The starting design is a nanobody modelled against a putative carbohydrate-binding protein from Actinomadura.

Target: MTAGQSFAISWQFTAAHATTSFRYFLTKDGWDATRPLTRDALELTPFLQQNYNGRPPSGQTTHTGTLPQRHGRHLMLAVWDIADTGNAFYQCSDLDFG

Starting nanobody: QVQLVESGGGLVQAGDSLRLACAASGIDDLLLAMGWFRQAPGKEREYIARIRFLSGSTYYADSVKGRYTISRDNAKNTAYLQMNSLKPEDTANYYCAALTLSSATSGGNDFAYWGQGTQVTVSS

Structure prediction before any mutation:
């Protein structure tokens, strides 16, 4: 992955829930990629947030955005915050920045 | 070897307040949420409160809403439960639970780690 590169992430829902937001977080440059993700390794300001304000997403939903500048291997954490139950869903992805 | 230790339970009078703490140790990944459950003798365990560590968002059961407040200290991996206006029906063993990133990716939103509980007794 390259800084400034467009990315797309797709969600396939069996049941679409009333949604607060999807938030996307990335590890900091210099994080220890050989260890599990810790709070200190994660940039806590999301680089992309898609607000739904209580609306459900479409059954197949794609979000696009621009990746911040990073070097080497990183983790992206996607958080889907559900409005009506207070639940959240989490997805972690490996990214390799050139 | 994640461990959760509750503290702050005890015997109090109706109308009193108590503050429970749940300290998590052995967390070597991302702590996502901590919650509180309670179980009175002969009853099913009740999910009463939860805080998400990334956002600070909270959940409360109707039975405690307005009287209990959950909060967190991100640096200490600790959740607190402030219990005000206590009633005899709040008498229970109170359990802390936690969700980490590794447990969430394998088990969804279910709490994976549990404390041994702290007793709260409210006399009339």
């Amino acid at each position: 992955m390259t800084a400034g590169q467009s990315f797309a992430i797709s969600w396939q829902f069996t049941a679409a829930h009333a949604t607060t937001s999807f938030r996307y977080f990335l590890t900091k440059d210099g994080w220890d990629a050989t260890r599990p993700l810790t709070r200190d390794a994660l940039e806590l300001t999301p680089f992309l947030q898609q607000n739904y304000n209580g609306r459900p997403p479409s059954g197949q939903t794609t979000h696009t955005g621009t990746l911040p500048q990073r070097h080497g291997r990183h983790l992206m954490l996607a958080v889907w915050d559900i409005a009506d139950t207070g639940n959240a869903f989490y997805q972690c992805s490996d990214l390799d920045f050139g | 070897q994640v461990q959760l230790v509750e503290s702050g339970g005890g015997l109090v009078q109706a109308g009193d307040s108590l503050r429970l703490a749940c300290a998590a140790s052995g967390i070597d990944d991302l702590l996502l949420a901590m919650g509180w459950f309670r179980q009175a003798p002969g009853k099913e365990r009740e999910y009463i409160a939860r805080i998400r560590f990334l956002s600070g968002s909270t959940y409360y059961a109707d039975s405690v809403k307005g009287r209990y407040t959950i909060s967190r200290d991100n640096a200490k991996n600790t959740a607190y439960l402030q219990m005000n206006s206590l009633k005899p029906e709040d008498t229970a063993n109170y359990y802390c639970a936690a969700l980490t990133l590794s447990s969430a990716t394998s088990g969804g939103n279910d709490f994976a780690y549990w404390g041994q509980g702290t007793q709260v007794t409210v006399s009339s």

Residues are numbered sequentially along each chain, not by an antibody scheme. Every structure and outcome here comes from computation, with no measured affinities behind it.

The nanobody sits across two patches. At one, its Leu30 (CDR1) and Phe53 (CDR2) make backbone hydrogen bonds to target Leu37 and Arg39, respectively, while Leu101 (CDR3) rests against target Leu37. At the other, its Arg50, Arg52 (both CDR2) and Asn109 (CDR3) hydrogen-bond to the target strand at Gly86 and Ala88, and Leu32 (CDR1) leans on target Tyr90. Each round mutates the best design so far, called the reference.

## Round 1: positions 30, 32 and 54

L30V + L32I + L54P is predicted to reduce affinity sharply. The variant has no reliable pose, so its contacts cannot be read. Branching next to the backbone may disturb how Leu30 and Leu32 fit against target Leu37, Arg39 and Tyr90, and proline may distort CDR2.

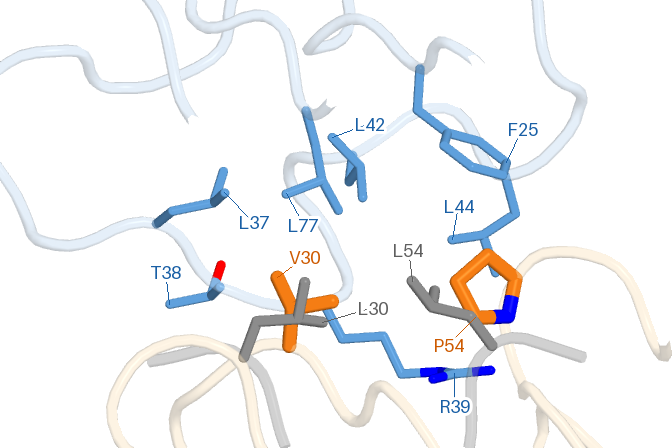
L30V and L54P near target Leu37, Arg39 and Leu42, with old side chains gray, new ones orange and target residues blue. The close-ups each come from a single predicted structure, whose polar contacts are dashed; a bond that most other predictions lack is treated as absent in the text.

## Round 2: positions 57 and 109

On this prediction, S57R + N109D would make binding stronger. Ser57 had no lasting contact, whereas the longer Arg57 just reaches target Asp81, an opposite charge. Asp109 trades a hydrogen bond with target Ala88 for contact with Asn87, and binder Gly108 pairs with the Ala88 backbone instead. Either mutation could be responsible, and both carry forward.

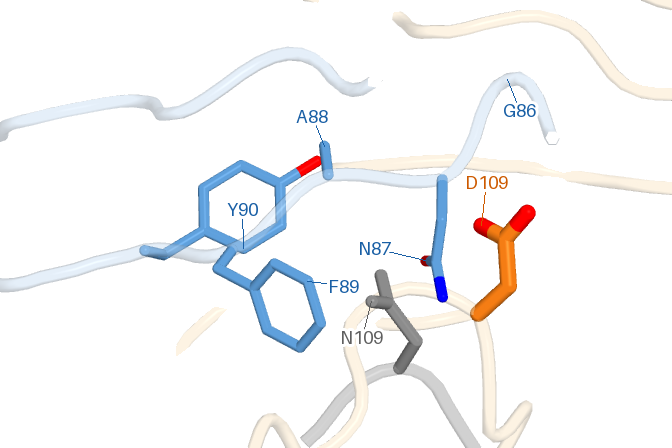
N109D beside target Asn87, Ala88 and Tyr90.

## Round 3: positions 52, 59 and 108

Compared with the reference, R52N + Y59H + G108S produces equivalent predicted binding. His59 adds hydrogen bonds to the backbone of target Asp84 and Thr85. However, the shorter Asn52 gives up arginine's bonds to target Gly86 and Tyr90, and Ser108 loses the Ala88 pairing. Gains and losses may cancel, and the reference stays.

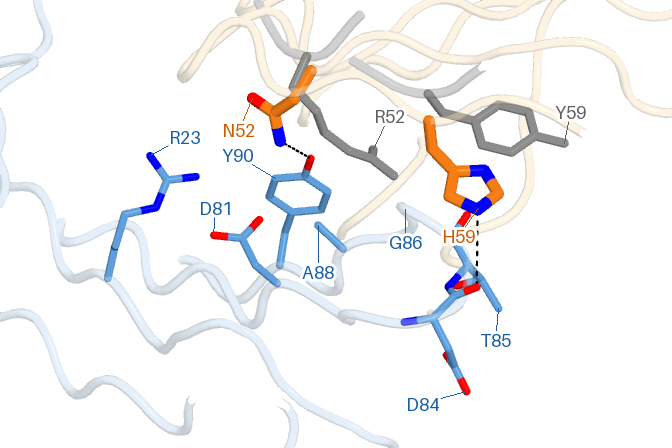
R52N and Y59H with target Asp84, Thr85, Gly86 and Tyr90.

## Round 4: positions 56, 59 and 106

Set against the reference, G56D + Y59H + S106A is a stronger predicted binder. Where Tyr59 made no consistent contact, His59 hydrogen-bonds to the target's Thr85 backbone and nestles against Gly86. Asp56 stays clear of the target, and Ala106 only grazes its Phe89. Elsewhere, binder Leu54 gains a backbone bond to target Arg23, while Gly108 loses its pairing. Histidine is a plausible but unproven contributor, and all three carry forward.

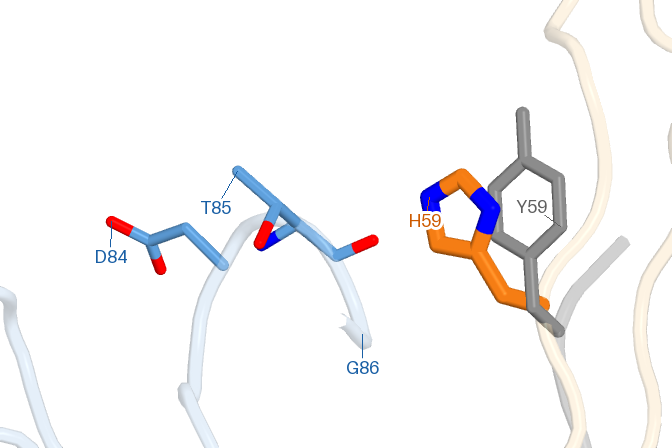
Y59H beside target Asp84, Thr85 and Gly86.

## Round 5: positions 50, 57 and 101

R50S + R57W + L101Y is an affinity-reducing change in the model. In the current reference, Arg57 forms a salt bridge with target Asp81 and hydrogen-bonds to the Ile82 backbone. Trp57 keeps only packing, against target Thr20 and Asp81. Ser50 remains marginal, and Tyr101 reaches target Leu77 and Cys92. The added packing may not repay the lost polar contacts, even with binder Arg52 taking over the salt bridge.

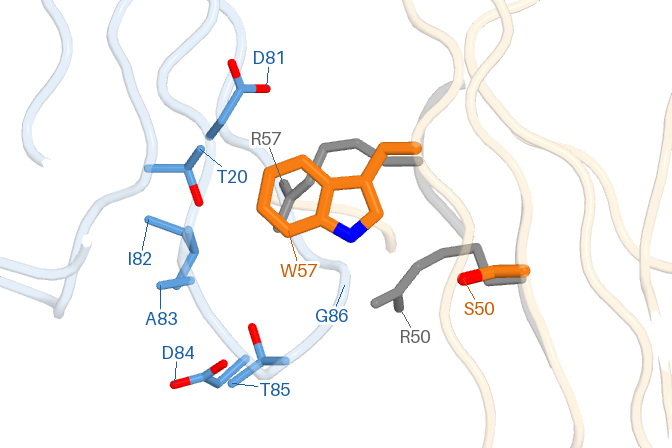
R57W and R50S with target Thr20, Asp81, Ile82 and Gly86.

## Round 6: positions 28, 30 and 53

D28R + L30I + F53L would make binding weaker, on this prediction. Ile30 touches more of the target but loses leucine's backbone bond to Leu37. Arg28, like Asp28, only skims the surface, and Leu53 keeps the bond to target Arg39. The lost bond may matter, as may adding positive charge to this side of the interface.

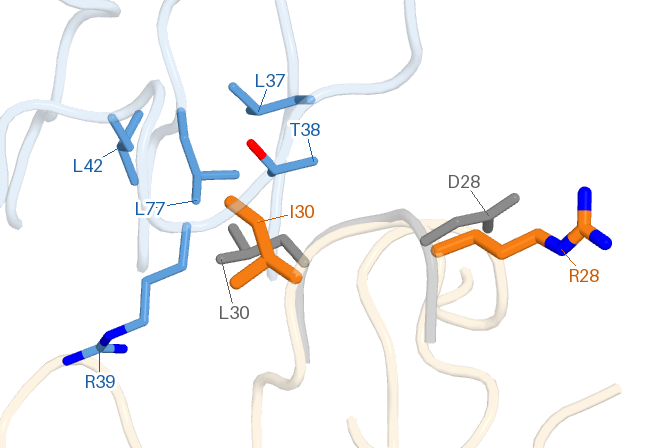
L30I and D28R near target Leu37, Thr38 and Arg39.

## Round 7: positions 28, 52 and 53

D28T + R52D + F53W produces much the same computed binding as the reference, which stays. Asp52 swaps arginine's contacts for a salt bridge with target Arg23, while binder Arg50 takes over the hydrogen bond to Tyr90. Thr28 stays peripheral, and Trp53 keeps the backbone bond to target Arg39. A neighbor can apparently cover for Arg52.

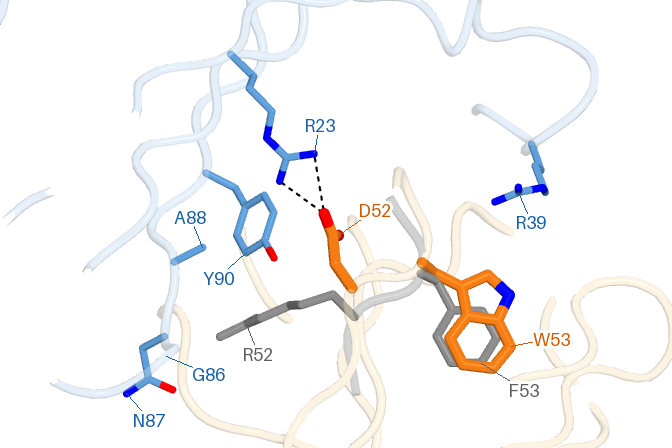
R52D and F53W with target Arg23, Arg39 and Tyr90.

## Round 8: positions 52 and 59

The R52N + H59Y variant is predicted to bind about as well as the reference. Asn52 again loses arginine's hydrogen bonds, and Tyr59 touches target Thr85 without bonding to it. Framework Tyr47 supplies that bond instead, and binder Arg50 settles against target Asn87, which may compensate. Neither mutation is kept.

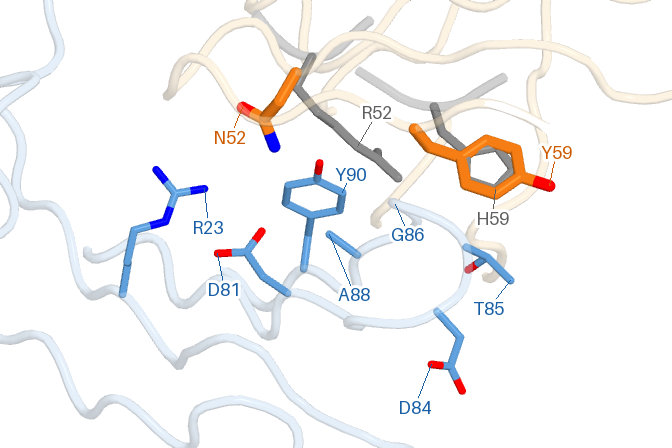
R52N and H59Y with target Thr85, Gly86 and Tyr90.

## Round 9: positions 32, 53 and 109

L32F + F53P + D109L is computed to cut affinity severely, and no dependable pose emerges. Proline may bend the backbone that bonds to target Arg39, Phe32 may crowd Tyr90, and Leu109 puts a greasy group beside polar Asn87. These possibilities cannot be separated.

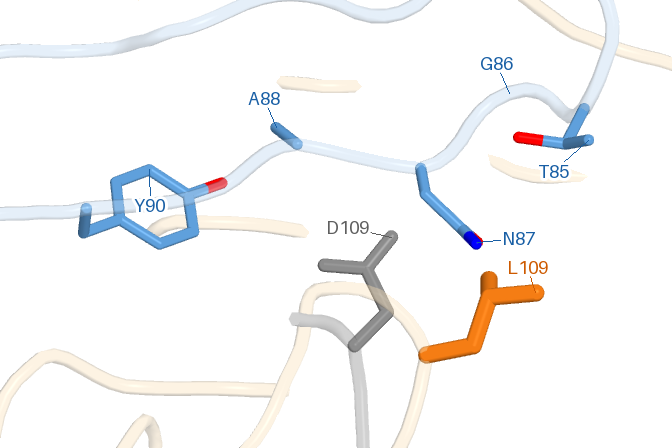
D109L beside target Gly86, Asn87 and Ala88.

## Round 10: positions 52, 99 and 104

The prediction is that R52N + L99V + A104G would strengthen binding. Asn52 drops arginine's contacts with target Gly86 through Ala88 but hydrogen-bonds to Tyr90. Neither Val99 nor Gly104 holds the target, yet binder Gly107 now pairs with the Tyr90 backbone and Leu101 meets target Leu77. His59 loses its Thr85 bond.

Since R52N appeared earlier without a gain, the smaller CDR3 residues may be letting that loop settle closer. All three carry forward.

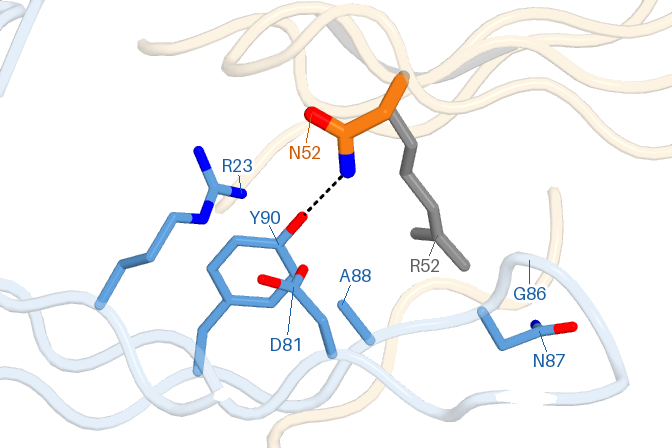
R52N with target Gly86, Asn87, Ala88 and Tyr90.

## Round 11: positions 57, 106 and 109

R57S + A106S + D109N produces far looser predicted binding than the reference. Ser57 cannot reach target Asp81, and Ser106 loses a faint touch on Phe89. Asp109 had been hydrogen-bonded to target Asn87 and Ala88, but Asn109 only brushes them. The Gly107 pairing with target Tyr90 goes too, suggesting a wider loosening.

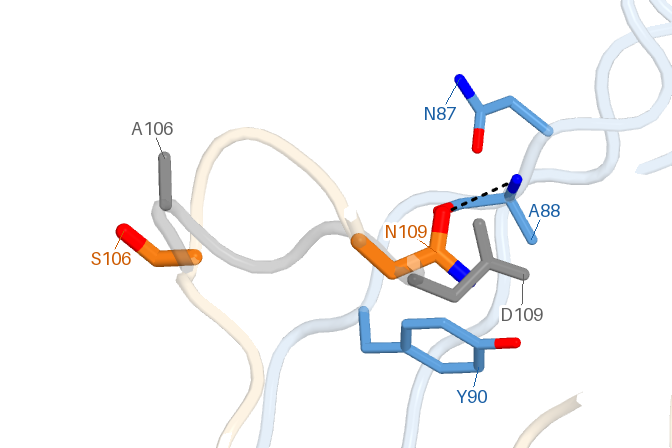
D109N and A106S near target Asn87, Ala88 and Tyr90.

## Round 12: positions 52 and 57

N52R + R57S makes a much weaker binder in the model. Arg52 regains its bond to target Gly86 but lacks asparagine's bond to Tyr90, and Ser57 forfeits the Asp81 salt bridge. Asp109 is still present, though it loses its bond to target Asn87. Because swapping arginine and asparagine at 52 changed little in rounds 3 and 8, losing Arg57 is the likelier cause.

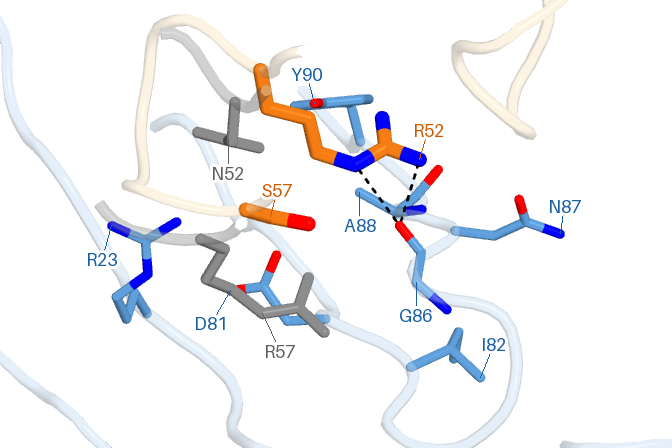
N52R and R57S with target Asp81, Ile82, Gly86 and Tyr90.

## Round 13: positions 57 and 109

R57S + D109N is predicted to lower affinity greatly. Ser57 lets go of target Asp81 and Ile82, and Asn109 retains only packing against Tyr90. This repeats round 11 with Ala106 intact, so A106S is not needed for the drop. The pair gained in round 2 evidently matters, though their shares remain unresolved.

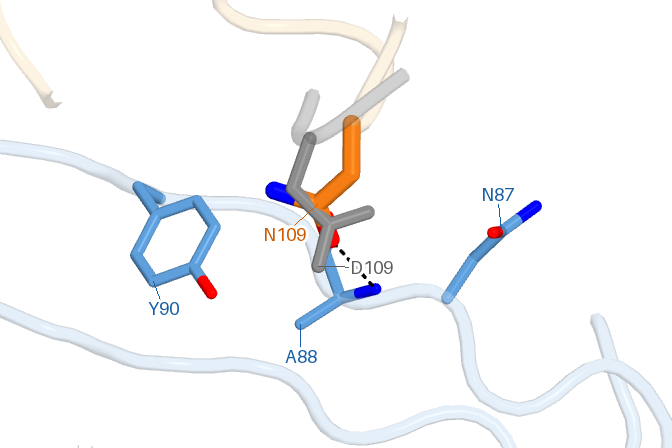
D109N beside target Asn87, Ala88 and Tyr90.

## Round 14: positions 50 and 54

On this prediction, R50N + L54P would make binding far weaker. Asn50 shifts from target Asn87 to Gly86. Pro54 meets target Phe25 but loses leucine's backbone bond to Arg23. Binder Arg57 ends up near that like-charged arginine, and Gly107 loses its pairing. As in round 1, proline may be reshaping CDR2.

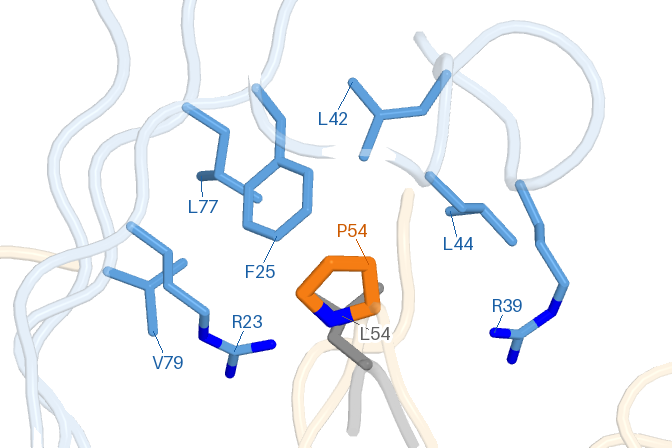
L54P with target Arg23, Phe25 and Leu42.

## Round 15: positions 53, 55 and 109

Relative to the reference, F53Y + S55I + D109L gives much looser computed binding. Tyr53 keeps its backbone bond, and Ile55 presses on target Arg23, Val79 and Asp81, where serine hardly made contact. Leu109 still lies along the target strand but loses the hydrogen bonds to Ala88. Hydrophobic contact seems a poor substitute for aspartate's polar grip.

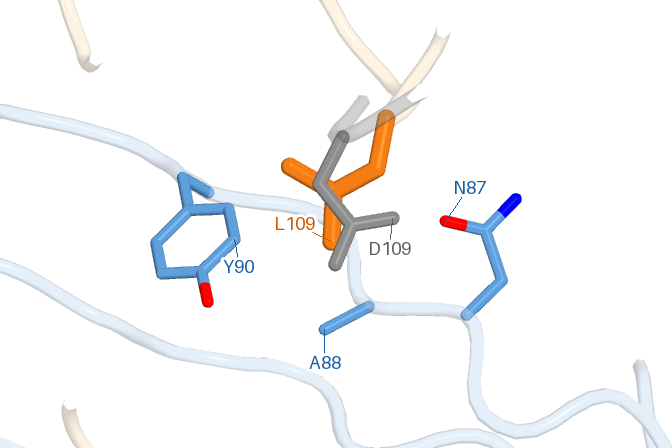
D109L against target Asn87, Ala88 and Tyr90.

## Round 16: positions 29, 32 and 107

The D29P + L32Q + G107F variant is a far weaker predicted binder, with no trustworthy pose. Phe107 may obstruct the close backbone approach that glycine makes to target Tyr90. Gln32 also replaces a nonpolar contact with that tyrosine, and Pro29 constrains CDR1 where aspartate had lightly touched the target.

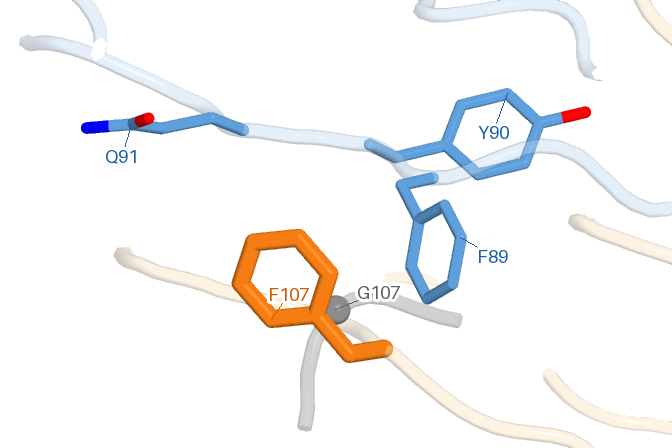
G107F near target Phe89, Tyr90 and Gln91.

## Round 17: positions 30, 32 and 109

L30F + L32F + D109E brings a large loss of modelled affinity. Both phenylalanines touch more of the target, but Phe30 loses the backbone bond to Leu37. Glu109 keeps the negative charge yet only rests on target Phe89, without aspartate's hydrogen bonds. Side-chain length may therefore matter at 109, although the bulkier CDR1 could also be responsible.

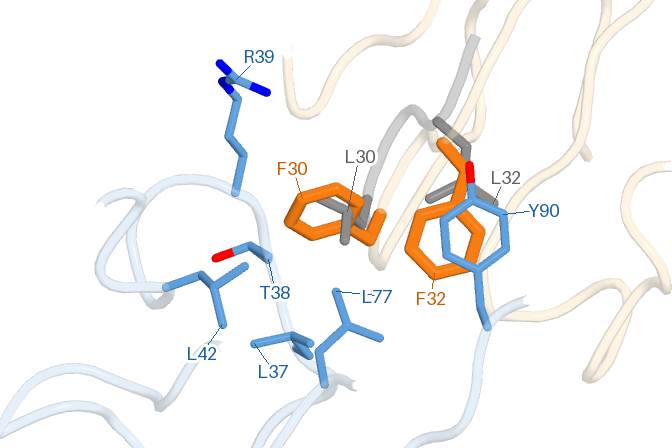
L30F and L32F with target Leu37, Arg39, Leu77 and Tyr90.

## Round 18: positions 55, 59 and 109

S55V + H59F + D109T would be expected to weaken binding greatly. Val55 adds packing on target Arg23 and Phe25. Phe59 stays against target Thr85 and Gly86 but loses histidine's bond to the Asp84 backbone. Thr109 touches the strand without hydrogen-bonding to it. Again, trading polar bonds for packing may explain the loss.

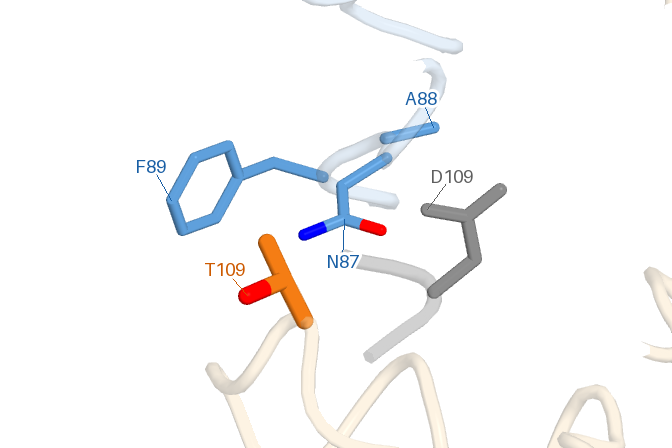
D109T with target Asn87, Ala88 and Phe89, the old binder overlaid on the new pose.

## The resulting design

The best design is the round 10 reference, carrying R52N + G56D + S57R + Y59H + L99V + A104G + S106A + N109D. It has a confidently modelled interface and is predicted to bind far better than the start.

Final nanobody: QVQLVESGGGLVQAGDSLRLACAASGIDDLLLAMGWFRQAPGKEREYIARINFLSDRTHYADSVKGRYTISRDNAKNTAYLQMNSLKPEDTANYYCAAVTLSSGTAGGDDFAYWGQGTQVTVSS

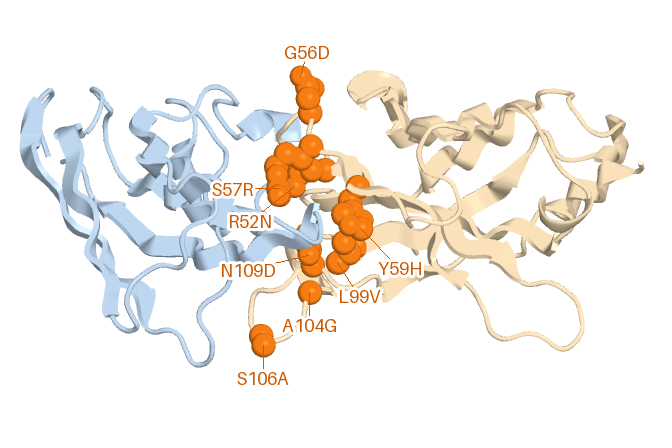
The final complex, with the target pale blue, the binder pale orange and side chains that differ from the start as orange spheres.

## What this target wants

The predictions favor a polar hold on the target from Asp81 to Tyr90. That means a long, positive arginine at binder position 57 for target Asp81, and a short, negative aspartate at 109 for Asn87 and Ala88. They also favor keeping Gly107, whose backbone pairs with target Tyr90, along with the smaller CDR3 residues Val99 and Gly104. Asn52 and His59 add hydrogen bonds, though these positions appear more tolerant.

Binder Leu30 and Leu32 are best left to fit against target Leu37, Arg39 and Tyr90, with Leu101 against Leu77 and Tyr90. The backbones at binder positions 53 and 54 should stay free to bond to target Arg39 and Arg23. The predictions disfavor prolines in CDR1 or CDR2, and extra packing bought at the cost of hydrogen bonds. Since mutations always came in groups, each single-position preference remains an inference.